Editing a nanobody against an ACT domain-containing protein

Target, an ACT domain-containing protein from unclassified candidate division KSB1: MEKVQELFVILEDKPRALGELMKILSNNDVKILSIGVFVDSAKLIVNEPEETKKLLLSHNYAVEIRDVLKVQIDNSPKELAYITERIGHVGINISHAYGTTNARTNQLTLILDVADVKTALSLFS

Starting nanobody (numbered sequentially, without an antibody scheme): EVQLVESGGGVVQPGGSLRLSCVASRIDVRRYMMAWYRQTPGNQRDWLATITSDGNINYADSVKGRFTVSRDNAKNTVYLQMNSLRPEDTALYYCRDADRGYWGQGTLVTVSS

Backbone model:
């Protein structure tokens, strides 16, 4: 479990909004490590968060860098239940989660948006 | 719980000005991306303006040059100054904590034709 930086980008709920964002990132060789797309936003883990923020600001995107949790665990409901129960037990809300699996390693990688990243991280150090 | 309360809406003539306020409780408006949206009946909410935690400000093209967002940290308040108002600006105006997804109740602005 580690703290990572996430780009939170406001997207208008319009046709081509996501495609235009992806074109800008692609044209500037931004490496996307994780992505979550929602009705009015995109959440990105990228290789160079500060430079990508500057790039998106120059294209008039509303963008913020925020701290989130990256969790890598065995792809097991038991492991996921343990982590989320411990965070919830100390009163830390998980407002958002997205993730992916690696079939070769049977690993689950999650990005968790929690109210108190510092305290949540200390539970598992 | 987080609460956002908009005020300052009302009826104005075309070309007039209004200043909207969004008073926050249980969040610090300095620490989060705060945004303004508006909604007309039967349509989805349209993004208007954002102020980031580090002070970057962005506007939708439809309001750029007419609307100004600002923040008063001592009052935990975000403002939307609206100038050169047009009948198409008639809408319910919302404040949002975009990071956490909280919305206010809205304040109605009516620009009479």
């Amino acid at each position: 479990m580690e703290k990572v930086q996430e780009l939170f980008v406001i997207l208008e709920d319009k046709p081509r909004a996501l495609g235009e964002l992806m074109k800008i990132l692609s044209n500037n060789d931004v490496k996307i490590l994780s992505i979550g797309v929602f009705v009015d936003s995109a959440k990105l883990i990228v290789n160079e968060p500060e430079e990508t923020k500057k790039l998106l600001l120059s294209h008039n995107y509303a963008v913020e860098i925020r701290d989130v949790l990256k969790v890598q665990i065995d792809n097991s409901p038991k492991e996921l239940a343990y982590i989320t129960e411990r965070i919830g037990h100390v009163g830390i809300n998980i407002s958002h989660a997205y993730g992916t699996t690696n079939a070769r390693t049977n690993q689950l990688t999650l990005i968790l948006d929690v109210a108190d990243v510092k305290t949540a991280l200390s539970l598992f150090s | 719980e987080v609460q956002l309360v908009e005020s300052g809406g009302g009826v104005v003539q075309p070309g007039g000005s209004l200043r909207l306020s969004c008073v926050a409780s249980r969040i610090d408006v300095r620490r989060y991306m705060m945004a303004w949206y508006r909604q007309t009946p039967g349509n989805q909410r349209d993004w208007l303006a954002t102020i980031t935690s580090d002070g970057n400000i962005n506007y939708a093209d439809s309001v750029k040059g007419r609307f100004t967002v600002s923040r008063d940290n001592a009052k935990n308040t975000v403002y939307l100054q609206m100038n050169s108002l047009r009948p198409e600006d008639t809408a319910l105006y919302y404040c949002r904590d975009a990071d956490r997804g909280y919305w206010g109740q809205g304040t109605l602005v009516t620009v009479s034709s």

All structures and effects on binding here are computed estimates that no experiment has tested.

1. In the binder's CDR2, Asn56 rests against target Leu57. What does N56E do to the starting design? Prediction: Predicted affinity falls. The complex cannot be modelled reliably, so contacts offer no explanation, and the starting design remains the incumbent, the best so far.

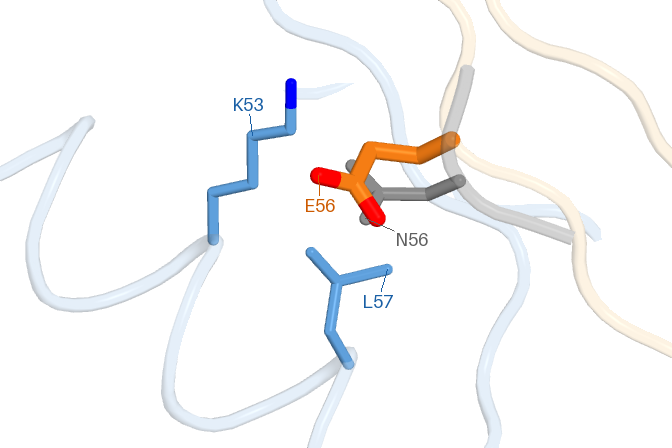
N56E near target Lys53 and Leu57, with the old side chain gray, the new one orange and target residues blue. Each close-up shows one of several predicted models, with close polar atoms joined by dashes; only those that persist from model to model count as bonds in the text.

2. Binder Thr52 grazes target Val63 and Glu64, while its neighbor Ser53 hydrogen-bonds to Glu64 through backbone and side chain. How does T52Y/S53A fare? Prediction: It is a poorer predicted binder, with an uncertain placement. Alanine lacks serine's hydroxyl and tyrosine may crowd the loop, but their effects cannot be separated.

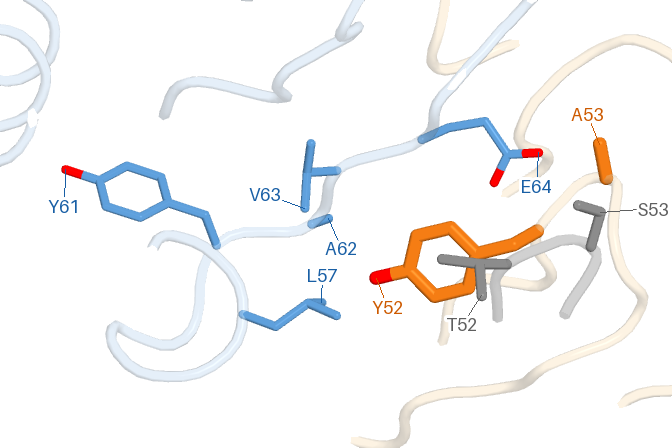
T52Y/S53A beside target Ala62, Val63 and Glu64.

3. Binder Asp54 forms a salt bridge with target Lys53, close to the like-charged Glu64. Binder Asn58 hydrogen-bonds to target Asn60 and the Tyr61 backbone, and lies against Ala62. What follows from D54E/N58E? Prediction: Predicted affinity falls, and no dependable complex emerges. Longer side chains may disturb these polar pairings.

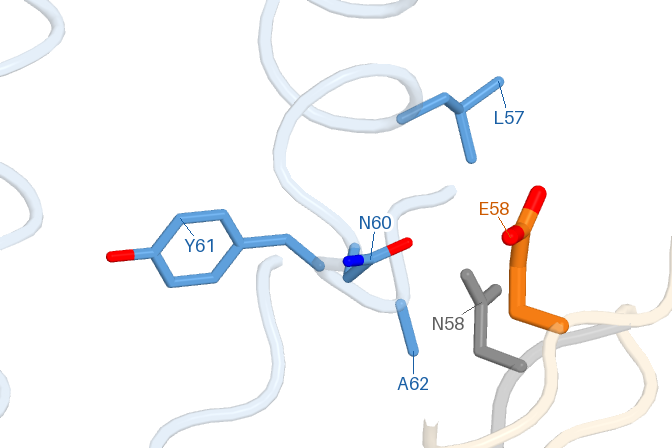
N58E with target Leu57, Asn60, Tyr61 and Ala62.

4. T52S/S53N/D54S/N56T rewrites the CDR2 stretch facing target Lys53, Leu57, Val63 and Glu64. How does it compare with the incumbent? Prediction: This design is a poorer predicted binder, and its position is unresolved. Removing the acid that pairs with target Lys53 is one possible cause among several.

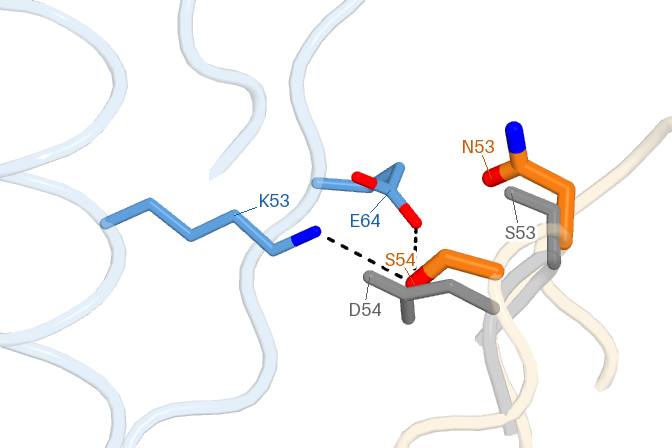
D54S/S53N near target Lys53 and Glu64.

5. Binder Thr50 sits against target Ile10 and Ala62, and Arg96 in CDR3 forms a salt bridge with target Asp40. What happens when T50I/S53I/N58K/R96D changes them along with the hydrogen-bonding Ser53 and Asn58? Prediction: Predicted affinity falls, with no trustworthy geometry. An acid now replaces the partner of target Asp40, which could cause repulsion, though any of the edits may contribute.

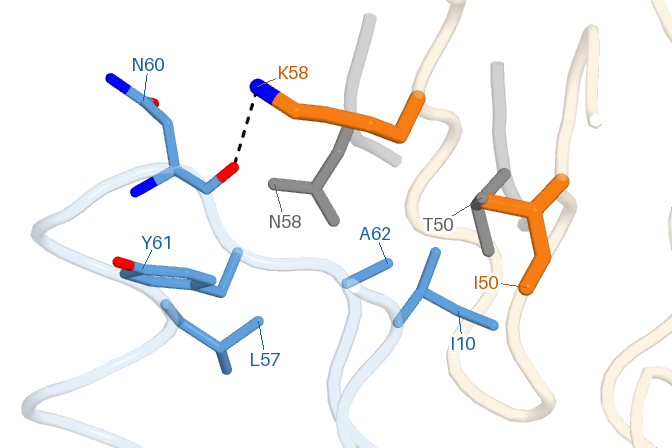
N58K/T50I among target Ile10, Asn60, Tyr61 and Ala62.

6. In CDR3, the backbone of binder Asp99 hydrogen-bonds to target Arg66, and Gly101 has no lasting contact. What does D99I/G101E do? Prediction: Predicted affinity rises sharply, and this design becomes the incumbent. Ile99 nestles against target Phe8, Glu64 and Arg66, and Glu101 hydrogen-bonds to target His96, while binder Ala98 loosens from Phe8. Isoleucine probably suits the aromatic ring and the hydrocarbon portions of the charged side chains, but the edits share the credit.

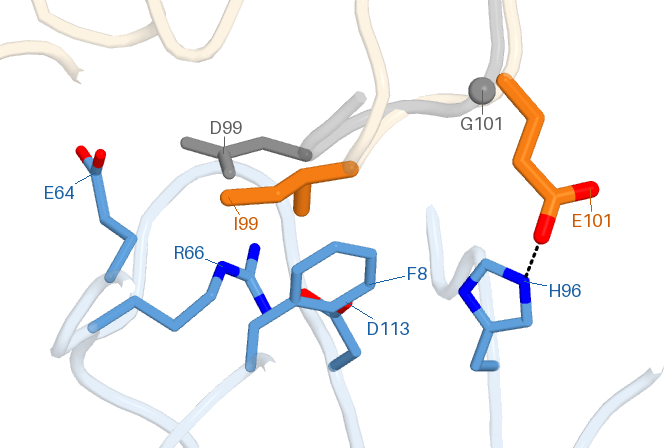
D99I/G101E with target Phe8, Glu64, Arg66 and His96.

7. Binder Met33 in CDR1 spans target Phe8, Ile10, Ala62, Val63 and Glu64, and binder Thr50 shares Ile10 and Ala62. How does M33I/T50R compare? Prediction: It is a much poorer predicted binder that cannot be placed with confidence. Isoleucine may lack methionine's flexible reach, and arginine would bring bulk and charge to a largely nonpolar patch.

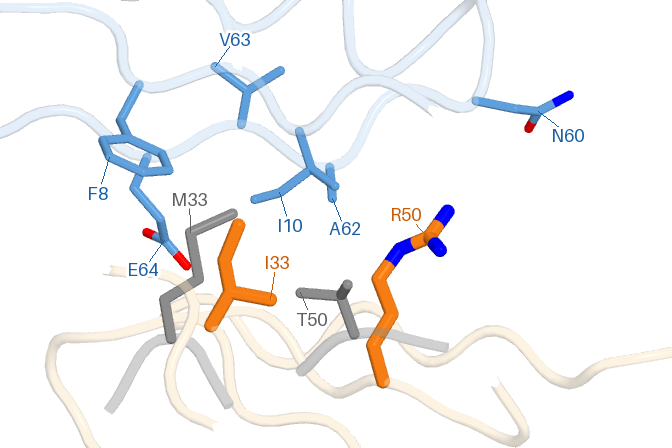
M33I/T50R facing target Phe8, Ile10, Ala62, Val63 and Glu64.

8. Binder Asp54 pairs with target Lys53, and binder Asn58 meets target Asn60, Tyr61 and Ala62. What comes of D54V/N58S? Prediction: Predicted affinity falls steeply. Val54 only brushes Lys53, and Ser58 keeps just the contact with Ala62. The lost salt bridge is a plausible cause, although this design alone cannot distinguish the edits.

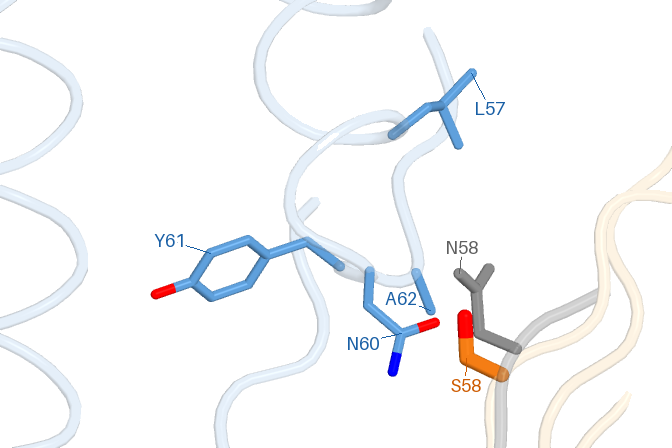
N58S near target Leu57, Asn60, Tyr61 and Ala62.

9. Binder Ala35 in CDR1 lightly touches target Ile10. What is the effect of A35V? Prediction: The result is a poorer predicted binder. Val35 makes no better contact with Ile10, and binder Thr50 loses its own. The extra methyl groups seem to disturb neighboring packing without adding any.

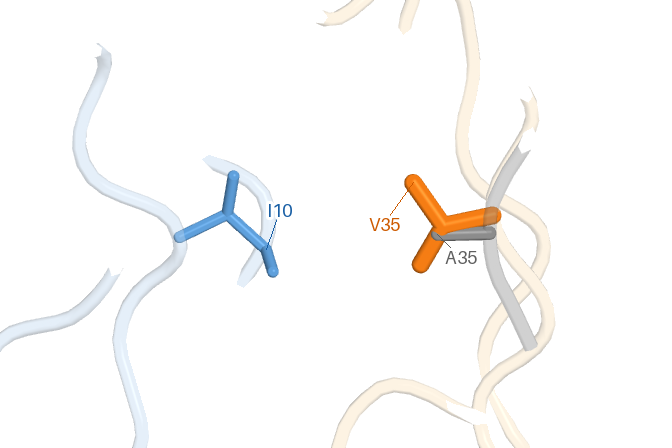
A35V next to target Ile10.

10. T50D/S53G/N58D/E101W alters the binder's contacts with target Ile10 and Ala62, and its hydrogen bonds to Glu64, Asn60, Tyr61 and His96. How does it fare? Prediction: Predicted affinity falls by a wide margin, and the binding mode is unclear. An acid beside nonpolar target Ile10 and the loss of the binder's Ser53 hydroxyl are both suspects.

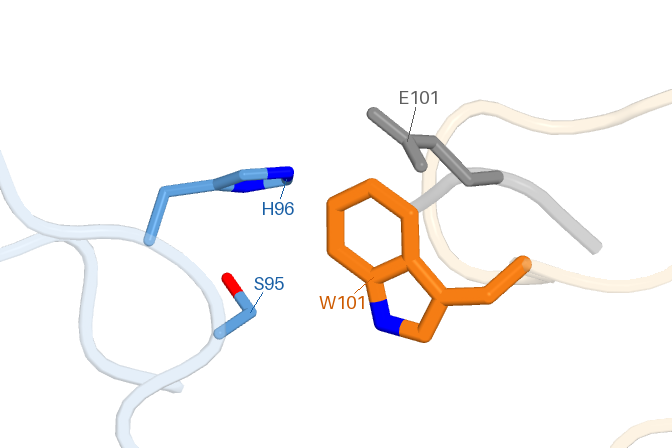
E101W laid onto the incumbent's pose, near target Ser95 and His96.

11. Binder Asn58 hydrogen-bonds to target Asn60 and the Tyr61 backbone while touching Ala62. What does N58S do by itself? Prediction: It gives a better predicted binder, which takes over as the incumbent and retains D99I/G101E. Ser58 gives up Asn60 but keeps the Tyr61 bond and the Ala62 contact. A smaller polar group may fit more easily, though the contacts do not explain the gain. This result points to D54V as the liability in design 8.

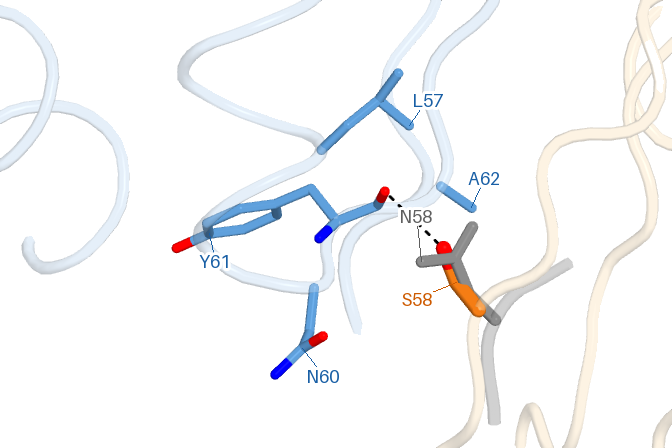
N58S beside target Asn60, Tyr61 and Ala62.

12. Binder Ile99 lies against target Phe8, Glu64 and Arg66. How does I99V, one carbon smaller, compare? Prediction: Predicted affinity falls. Val99 retains Phe8 and Arg66 but no longer reaches Glu64, and binder Glu101 ends up near the like-charged target Asp40. Isoleucine's extra carbon apparently helps fill this site.

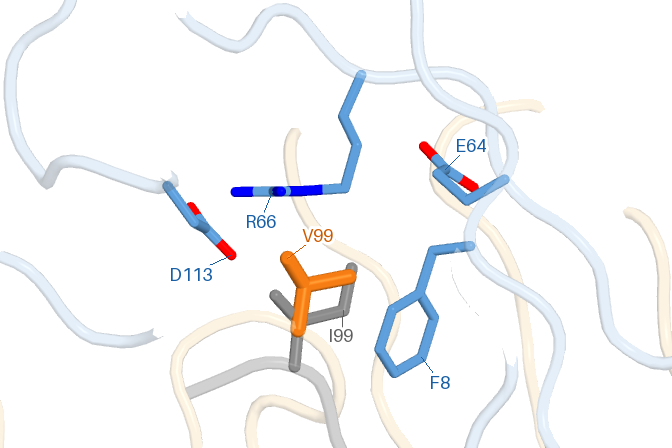
I99V with target Phe8, Glu64 and Arg66.

13. T50I/T52K/I99W/E101L changes the CDR2 threonines near target Ile10, Ala62, Val63 and Glu64, along with the CDR3 residues meeting target Phe8, Arg66 and His96. What results? Prediction: The design is a far poorer predicted binder, without a credible docked structure. Tryptophan may be too large, and leucine's side chain cannot hydrogen-bond to His96, but neither edit is tested alone.

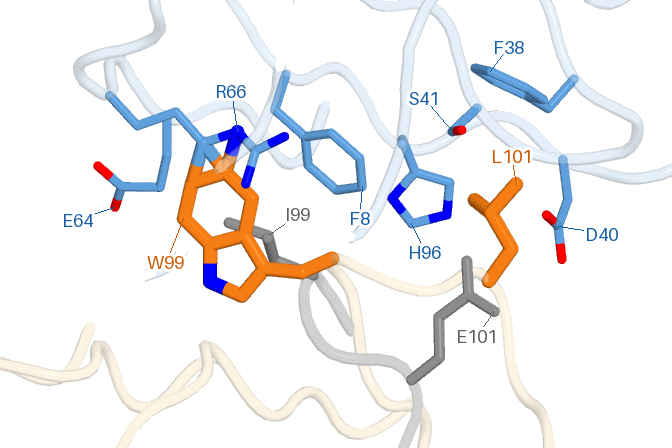
I99W/E101L near target Phe8, Glu64, Arg66 and His96.

14. Binder Thr50, Asp54, Asn56 and Ile99 contact target Ile10, Lys53, Leu57 and Phe8, respectively, among others. What about T50S/D54Y/N56L/I99A? Prediction: Predicted affinity falls a long way, and the modelled arrangement is unreliable. Likely costs include leaving target Lys53 without an acid and shrinking the side chain that covers target Phe8.

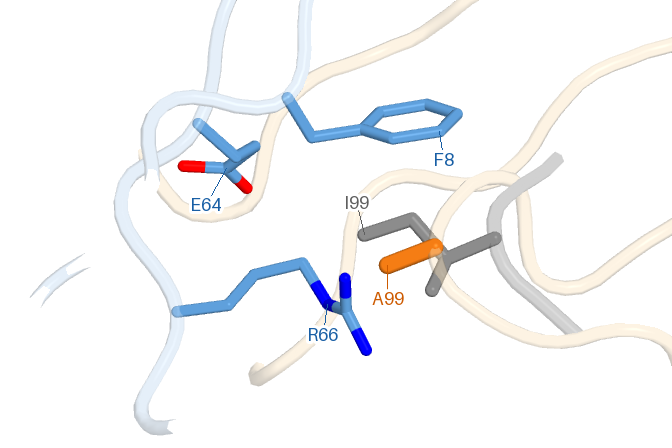
I99A facing target Phe8, Glu64 and Arg66.

15. Binder Asp54 and Arg96 form salt bridges with target Lys53 and Asp40, respectively. How does D54K/R96Y do? Prediction: It is a much poorer predicted binder. Its placement is too uncertain to read contacts from, but neither new side chain can supply the original charge pairing, and lysine may repel target Lys53.

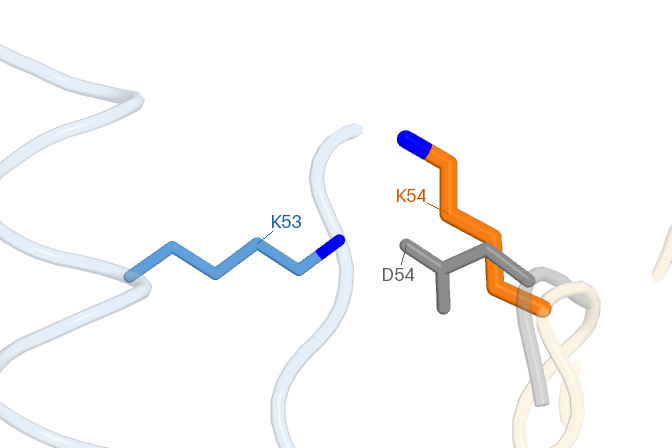
D54K opposite target Lys53.

16. Binder Ile99 touches both acidic Glu64 and basic Arg66 on the target, as well as Phe8. What does I99E do? Prediction: Predicted affinity falls. Glu99 hydrogen-bonds to Arg66 through its backbone, but forms no salt bridge, leaves Phe8 and presses against the like-charged Glu64. Binder Met33 also loses target Ala62. The site appears to reward nonpolar coverage over negative charge.

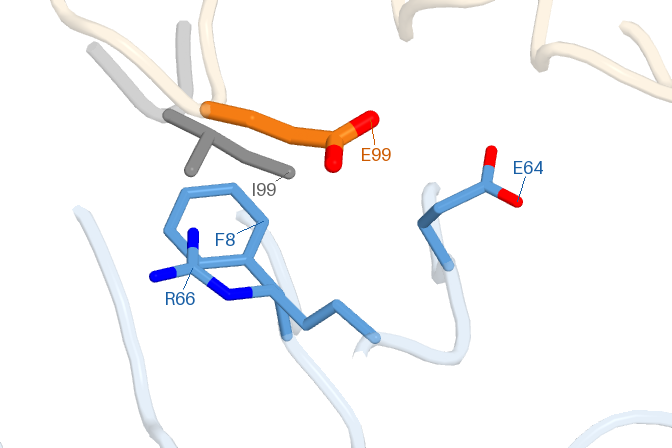
I99E among target Phe8, Glu64 and Arg66.

17. Binder Arg96 pairs with target Asp40, and binder Ala98 skims target Phe8 and Ile10. What is the outcome of R96E/A98L? Prediction: A large fall in predicted affinity comes with no well-defined complex. Glutamate may repel Asp40, leucine may overfill the available space, or both.

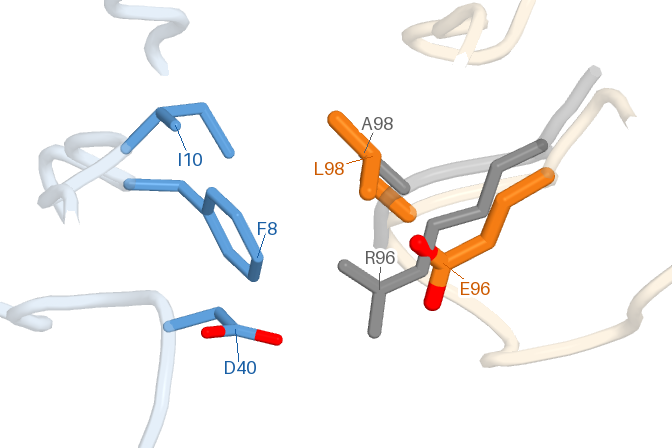
R96E/A98L near target Phe8, Ile10 and Asp40.

18. T52L/D54M/R96I/I99L puts nonpolar side chains at binder positions facing target Val63, Lys53, Asp40 and Phe8, respectively. How does it compare? Prediction: This is a far poorer predicted binder, and its orientation is in doubt. Added hydrophobicity probably cannot replace the salt bridges to Lys53 and Asp40. The effect of leucine at 99 cannot be isolated.

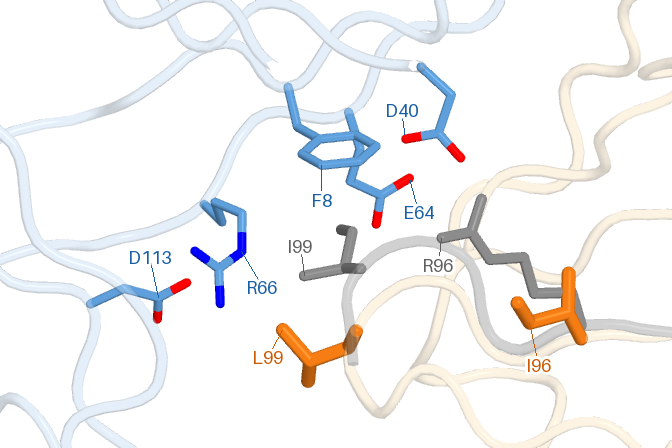
R96I/I99L laid onto the incumbent's pose, near target Phe8, Asp40, Glu64 and Arg66.

19. Binder Arg31 in CDR1 has no persistent contact, Asp54 pairs with target Lys53, Asn56 leans on target Leu57, and Ala98 grazes target Phe8 and Ile10. What does R31K/D54E/N56E/A98P do? Prediction: Predicted affinity rises, making this the incumbent. Lys31 stays out of contact. Glu54 only brushes Lys53, while Glu56 takes over the salt bridge and still touches Leu57, despite lying near target Glu64. Pro98 sits snugly on Phe8 and Ile10, perhaps also stiffening CDR3, and binder Trp47 gains target Ala62. No single edit can be credited, and since N56E alone lowers predicted affinity in design 1, its value may depend on its surroundings.

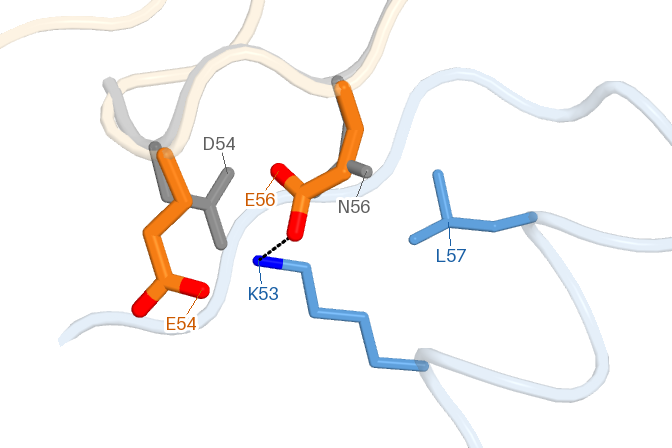
D54E/N56E beside target Lys53 and Leu57.

The best design overall is design 19, which carries R31K/D54E/N56E/N58S/A98P/D99I/G101E. It is a far better predicted binder than the start, with a confidently modelled interface.

Final sequence: EVQLVESGGGVVQPGGSLRLSCVASRIDVRKYMMAWYRQTPGNQRDWLATITSEGEISYADSVKGRFTVSRDNAKNTVYLQMNSLRPEDTALYYCRDPIREYWGQGTLVTVSS

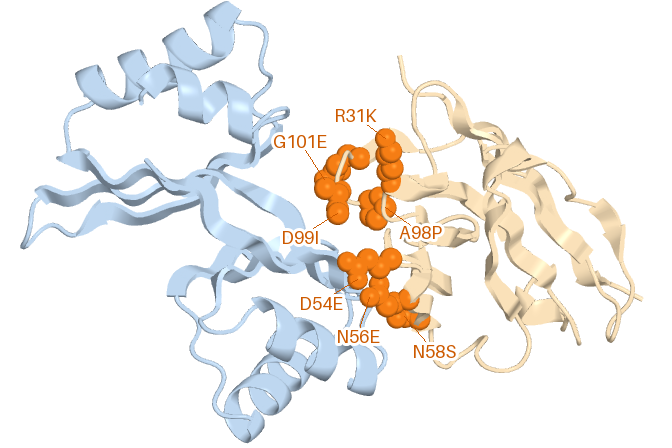
The whole final complex, with the target pale blue, the binder pale orange and side chains that differ from the start as orange spheres.

What does this target want from a binder? The predictions favor close nonpolar coverage of the strand surface formed by target Phe8, Ile10 and Ala62. Binder Met33, Trp47, Thr50, Pro98 and Ile99 provide it. The evidence is clearest at binder position 99, where isoleucine outperforms valine and glutamate, and at 35, where alanine outperforms valine.

Around that patch, the predictions favor matched charges and compact polar groups: an acid in CDR2 that reaches target Lys53 (Glu56 in the final design), arginine at 96 for target Asp40, and serine at 58 for the target's Tyr61 backbone. The favored design also hydrogen-bonds through binder Ser53 to target Glu64, Glu101 to target His96, the Tyr59 backbone to target Asn60, and framework Gln44 to the target's Asp13 backbone, though none of these is tested alone.

The predictions argue against leaving target Lys53 or Asp40 without an opposite charge, and against shrinking or acidifying binder position 99. Charge at binder position 50 also looks unfavorable, although that evidence, like the evidence for the salt bridges, comes from designs with several edits.